Side-chain requirements for a minibinder against a molybdopterin synthase sulfur carrier subunit

The surface covered by the binder lay across several strands of a seed-plant molybdopterin synthase sulfur carrier subunit and the loops beside them. It combined a hydrophobic patch, a proline-containing stretch near the C-terminus, and a loop presenting glutamates and a tyrosine. All structures and binding effects described here were predicted by computation, and none was measured in the laboratory.

Target sequence: MDKEVITKIESDDTSSVEIKVLLFARARELAGVPDLTLKMPSGSTTQKCMDELVLKFPSLEEVRCCVVLALNEEYTTDSAIVQHRDELAIIPPISGG

Starting design, an 86-residue minibinder: HDEEEEEEEEEEERELREMRERIIWMIIMLEEWLRWFIRKAGKGGNYDDFDDQDKRLLRIAIKLVRQLIEMIKVVVELLAEAAAHQ

The binder met this surface with two helices. On the first, W25 rested against target C66, M26 against target Y75, and M29, W33 and W36 against the target's C-terminal stretch, I91 to I94. On the second, Q53, L57 and I60 surrounded target F24, while R59, K63, L64 and Q67 faced the target loop from E73 to Y75. Every substitution below was in the binder, and each trial was built on and compared with the baseline, the best design up to that point.

Trial 1 combined K63M with L64I, and computed binding went down. Binder K63 had formed a salt bridge with target E73, and L64 had lain against target E74 and Y75. The variant could not be placed reliably, so its contacts were unknown. Methionine lacks the charge for that bridge, and isoleucine branches closer to the backbone than leucine, so either could have been responsible. The starting design remained the baseline.

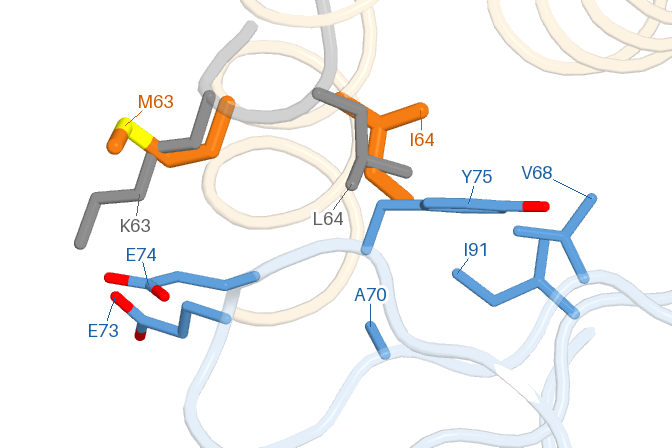
L64I and K63M near target E73, E74 and Y75, with old side chains in gray, new ones in orange and target residues in blue. In every panel, a dashed line is a polar contact in that particular model; the text counts only contacts that most of the models share.

With M29I, L57F and L64Q in trial 2, predicted affinity decreased sharply. Binder M29 had touched target V68, I91, P92 and P93, while L57 had bridged target F24 and I91. The variant had no dependable binding position. Reshaping both hydrophobic contacts while making position 64 polar may have disturbed too much of the interface at once, and the set was discarded.

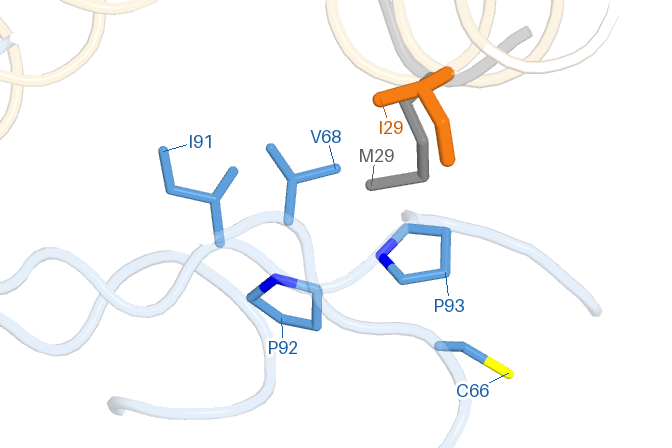
M29I beside target C66, V68, I91, P92 and P93.

Trial 3 introduced L57V and Q67M, which made the design much less likely to bind, by the model. The binding geometry was again uncertain. Valine may have been too short to span target F24 and I91, and methionine could not reproduce the hydrogen bond from binder Q67 to the backbone of target Y75. Neither was kept.

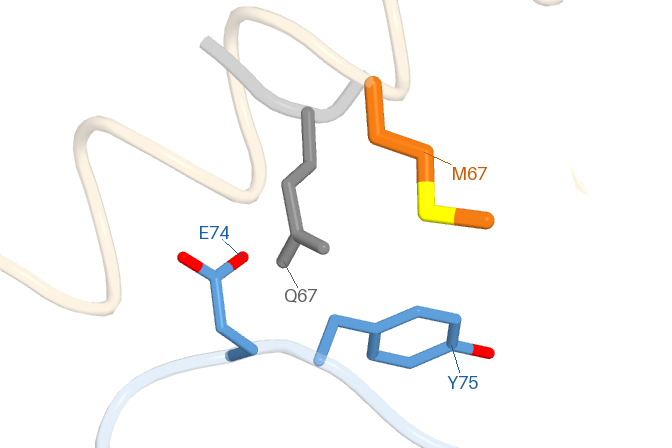
Q67M next to target E74 and Y75.

In trial 4, K63L, L64I and Q67G sent computed binding far down. All three original residues had gripped the target's E73 to Y75 loop. No reliable complex emerged, plausibly because the salt bridge and the glutamine's hydrogen bond were removed together, and because glycine tends to destabilize a helix. The baseline stood.

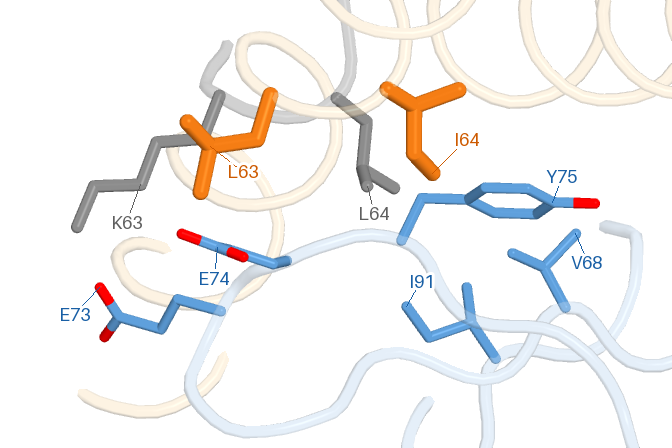
L64I and K63L with target V68, E73, E74, Y75 and I91.

Trial 5 paired R22Q with K63L, and predicted affinity decreased steeply. Binder R22 had only grazed target Y75 and T77, which made the loss of the K63 bridge to target E73 the likelier cause. Both substitutions removed positive charge, however, and without a trustworthy placement they could not be told apart. Both were dropped.

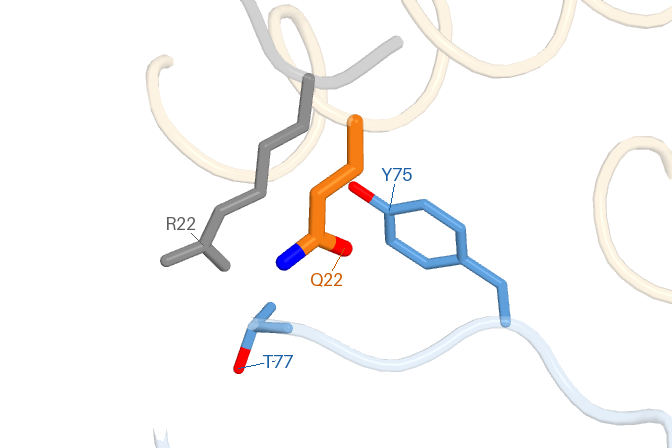
R22Q near target Y75 and T77.

R22Y, M26I and Q67V, tested in trial 6, left the design far less likely to bind, by the model. All three positions had bordered target Y75, and the variant's contacts could not be established. Two branched side chains and an added ring may have fitted poorly around the tyrosine, and valine had no means of bonding to its backbone. The set was rejected.

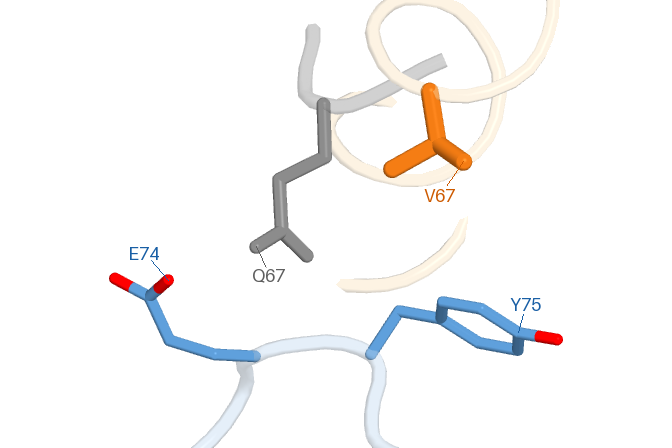
Q67V beside target E74 and Y75.

Trial 7 brought together W33Y, R56G and K63L, and computed binding went down heavily. Binder W33 had covered target A25, I91 and I94 and donated a hydrogen bond to the backbone of target P92, while R56 had leaned on target L22. The variant found no convincing position. Tyrosine's smaller ring, a glycine within the helix and the missing charge at 63 were all possible causes, and none was retained.

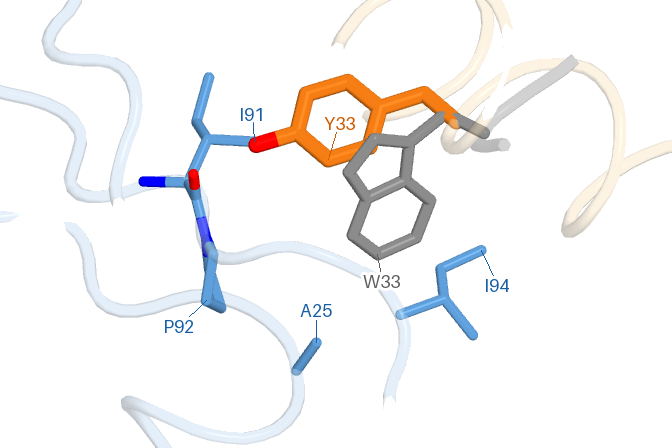
W33Y near target A25, I91, P92 and I94, with the variant laid onto the earlier design's pose.

For L57E and L64F in trial 8, the decrease in predicted affinity was large. No dependable complex was obtained. Glutamate would have put a charge against the hydrophobic target residues F24 and I91, and phenylalanine may have been too bulky beside target E74 and Y75. The starting design was still the baseline.

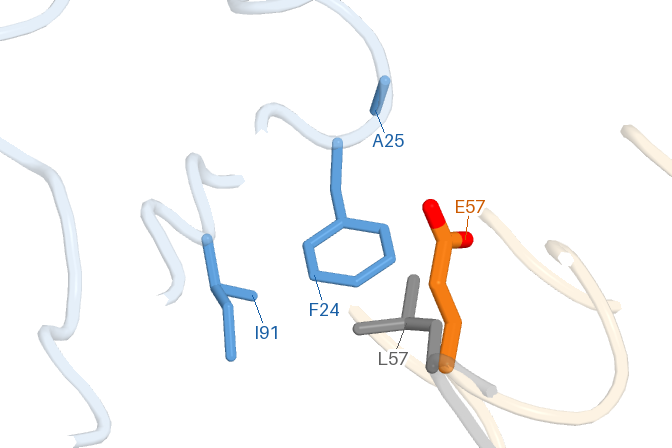
L57E near target F24, A25 and I91, with the variant laid onto the earlier design's pose.

Trial 9 made the substitutions E6G, M26N and L68I, and computed binding went up. Where binder M26 had simply touched target Y75, N26 hydrogen-bonded to it and also reached target V68. Binder I68 met target Y75, whereas leucine had made no lasting contact, and position 6 stayed clear of the target. Elsewhere, binder L64 gained a contact with target A70, although E32 lost its hydrogen bond to the backbone of target I94 and R59 its bridge to target E73. A closer fit around the tyrosine was a reasonable explanation, though no substitution could be credited alone. This variant became the baseline.

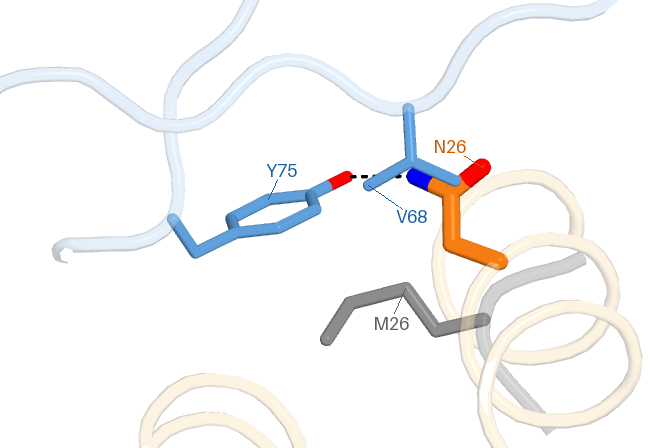
M26N with target V68 and Y75.

After Y47F and V76E in trial 10, the design was more likely to bind, by the model. Neither position, one in the binder's loop and one in its second helix, made sustained contact with the target before or after. The bridge from binder R59 to target E73 returned, but the contacts did not explain how these substitutions acted. Both were carried forward.

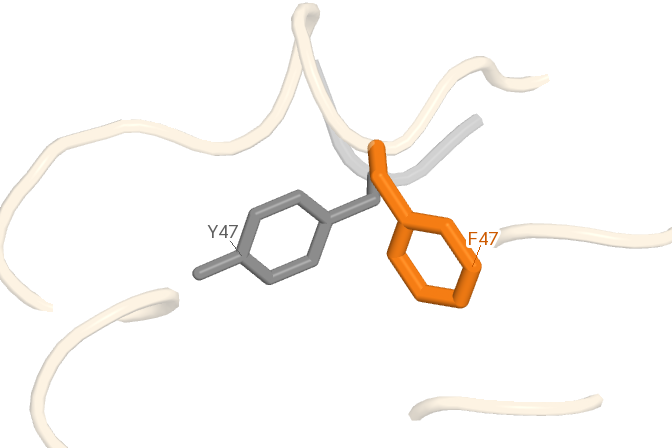
Y47F, with no target residue close enough to be drawn.

Trial 11 tested L57F with Q67I, and predicted affinity decreased. Binder F57 still touched target F24 and I91, and I67 still touched target E74, but the hydrogen bond to the backbone of target Y75 was gone. Binder R56 also left target F24, while Q53 gained a bond to the backbone of target P34. The missing bond at 67, or crowding by the larger ring at 57, may have outweighed that gain. The trial 10 design stayed in place.

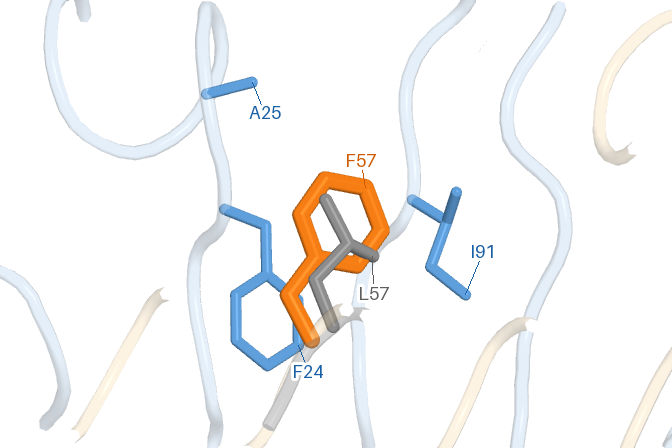
L57F against target F24, A25 and I91.

Q53H and R56K in trial 12 left computed binding essentially unchanged. Like glutamine, binder H53 bonded to the backbone of target L23 and lay against target F24 and R28; it lost the hydrogen bond to R28 but added a contact with target P34. Binder K56 preserved the baseline arginine's contact with target L22 and its salt bridge with target E87, while losing target F24. These similar side chains appeared to do much the same work, and they were not adopted.

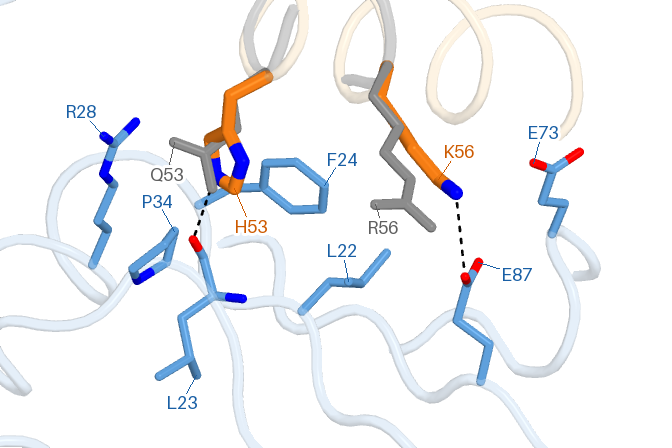
Q53H and R56K among target L22, L23, F24, R28, P34, E73 and E87.

Trial 13 combined N26M, M29V and I68Y, and predicted affinity held about level. Binder M26 kept target V68 but lost target Y75, and the shorter V29 kept target V68 and P93 but lost I91 and P92. Binder Y68 remained against target Y75, and L30 newly touched target V68. The larger ring and the new contact may have offset the losses, which suggested some latitude in this region. The baseline was retained.

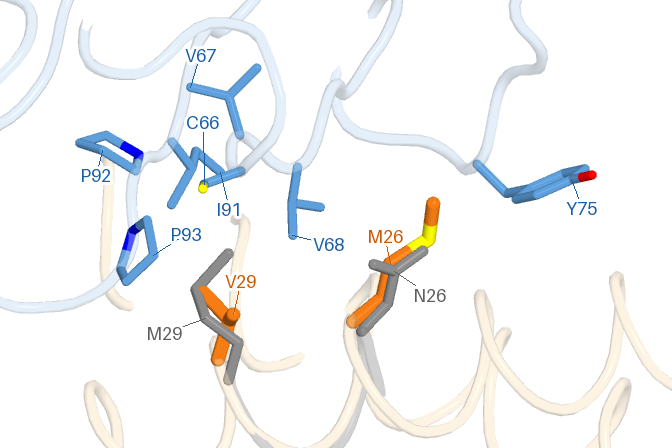
M29V and N26M near target V68, Y75, I91, P92 and P93.

With E32Q, L57A and K63N in trial 14, the design became much less likely to bind, by the model. Position 32 only brushed target I94 in either form. Binder A57 kept target F24 but no longer reached I91, and N63 traded the salt bridge with target E73 for a faint contact. Binder M29 shifted from target I91 toward C66, W33 picked up I91, and R56 left target F24. A gap in the hydrophobic center and the lost charge pair were the probable causes, and the set was abandoned.

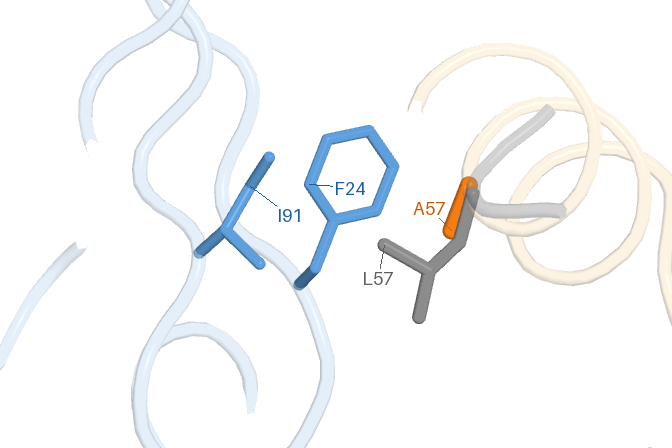
L57A beside target F24 and I91.

Trial 15 introduced R56K, K73Q and A82V, with no appreciable change in computed binding. Binder K56 matched arginine in touching target L22 and F24 and bridging to target E87, while binder positions 73 and 82 stayed off the interface. Lysine again seemed an adequate substitute, and the baseline did not change.

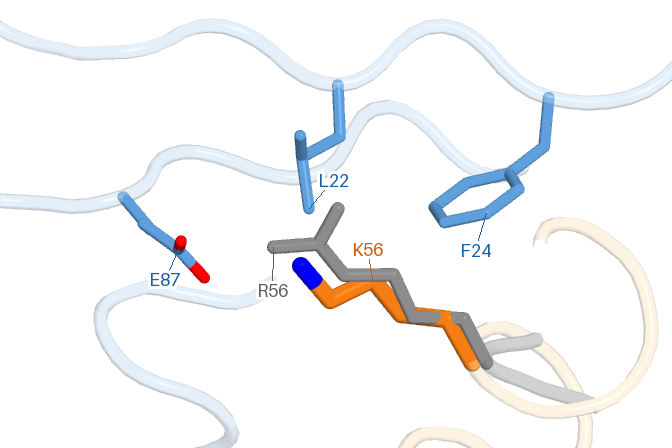
R56K with target L22, F24 and E87.

L64F and M71Y in trial 16 produced a steep decrease in predicted affinity. Binder L64 had fitted among target A70, E74 and Y75, and M71 had rested on the same tyrosine. The variant could not be positioned with confidence. As in trial 8, phenylalanine at 64 may have overfilled the space, although the second new ring could also have contributed. Neither was kept.

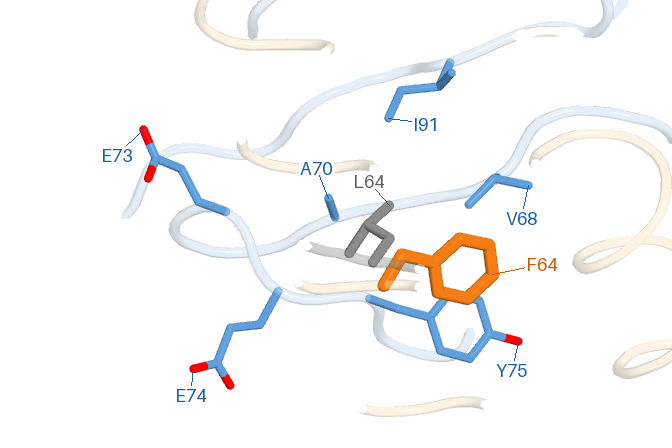
L64F near target V68, A70, E73, E74, Y75 and I91.

Trial 17 paired I23L with R56Q, and computed binding went up. Binder L23 settled against target Y75, which isoleucine had only skimmed. Binder Q56 kept target F24 but gave up target L22 and the salt bridge with target E87, so that bridge was evidently dispensable in this setting. Fuller enclosure of the tyrosine may have supplied the gain, though the two substitutions were not separated. Both were kept.

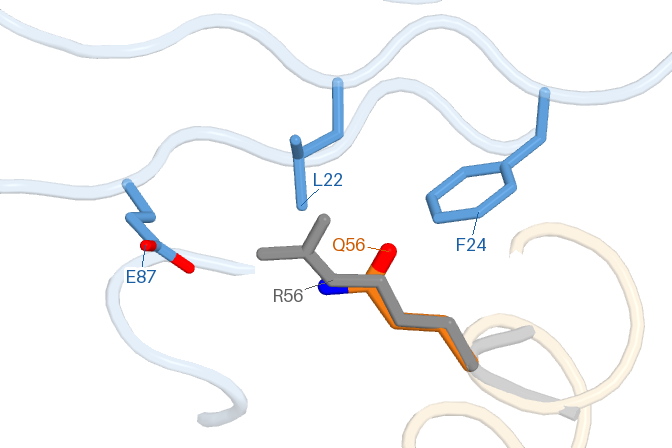
R56Q near target L22, F24 and E87.

The trial 17 variant was the best design overall, carrying E6G, I23L, M26N, Y47F, R56Q, L68I and V76E. Its modelled interface was confident, and its predicted affinity was far higher than that of the starting design.

Final design: HDEEEGEEEEEEERELREMRERLIWNIIMLEEWLRWFIRKAGKGGNFDDFDDQDKQLLRIAIKLVRQIIEMIKVVEELLAEAAAHQ

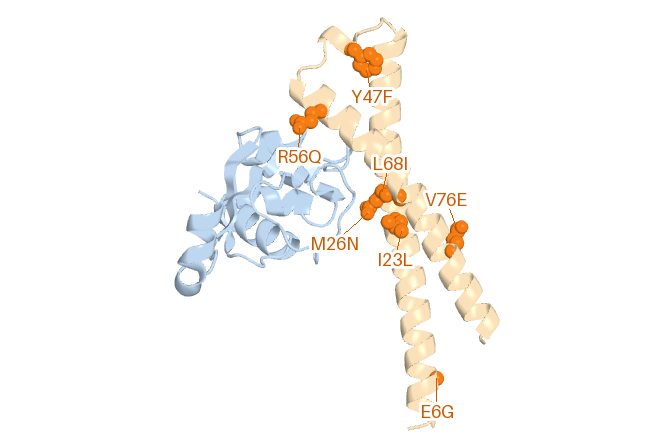
The whole final complex, with the target in pale blue, the binder in pale orange and side chains that differ from the start as orange spheres.

Taken together, the predictions favored a binder that enclosed target Y75, here with L23, L64, I68 and M71 as nonpolar neighbors and N26 as a hydrogen-bonding partner. They favored lysine at binder position 63, opposite target E73, and glutamine at 67, bonded to the backbone of target Y75. Over the hydrophobic patch they favored leucine at 57, spanning target F24 and I91 with I60 alongside, while M29, W33 and W36 covered the target's C-terminal stretch. Binder position 53 accepted glutamine or histidine as a backbone hydrogen-bond partner, and 56 accepted arginine, lysine or glutamine.

The changes to avoid, by the same predictions, were smaller, aromatic or charged residues at binder position 57, any of the tested replacements for leucine at 64, loss of the positive charge at 63, and loss of the hydrogen-bonding side chain at 67. Every variant carrying one of these had lower computed binding, although each also carried other substitutions, so the case against them rested on their recurrence.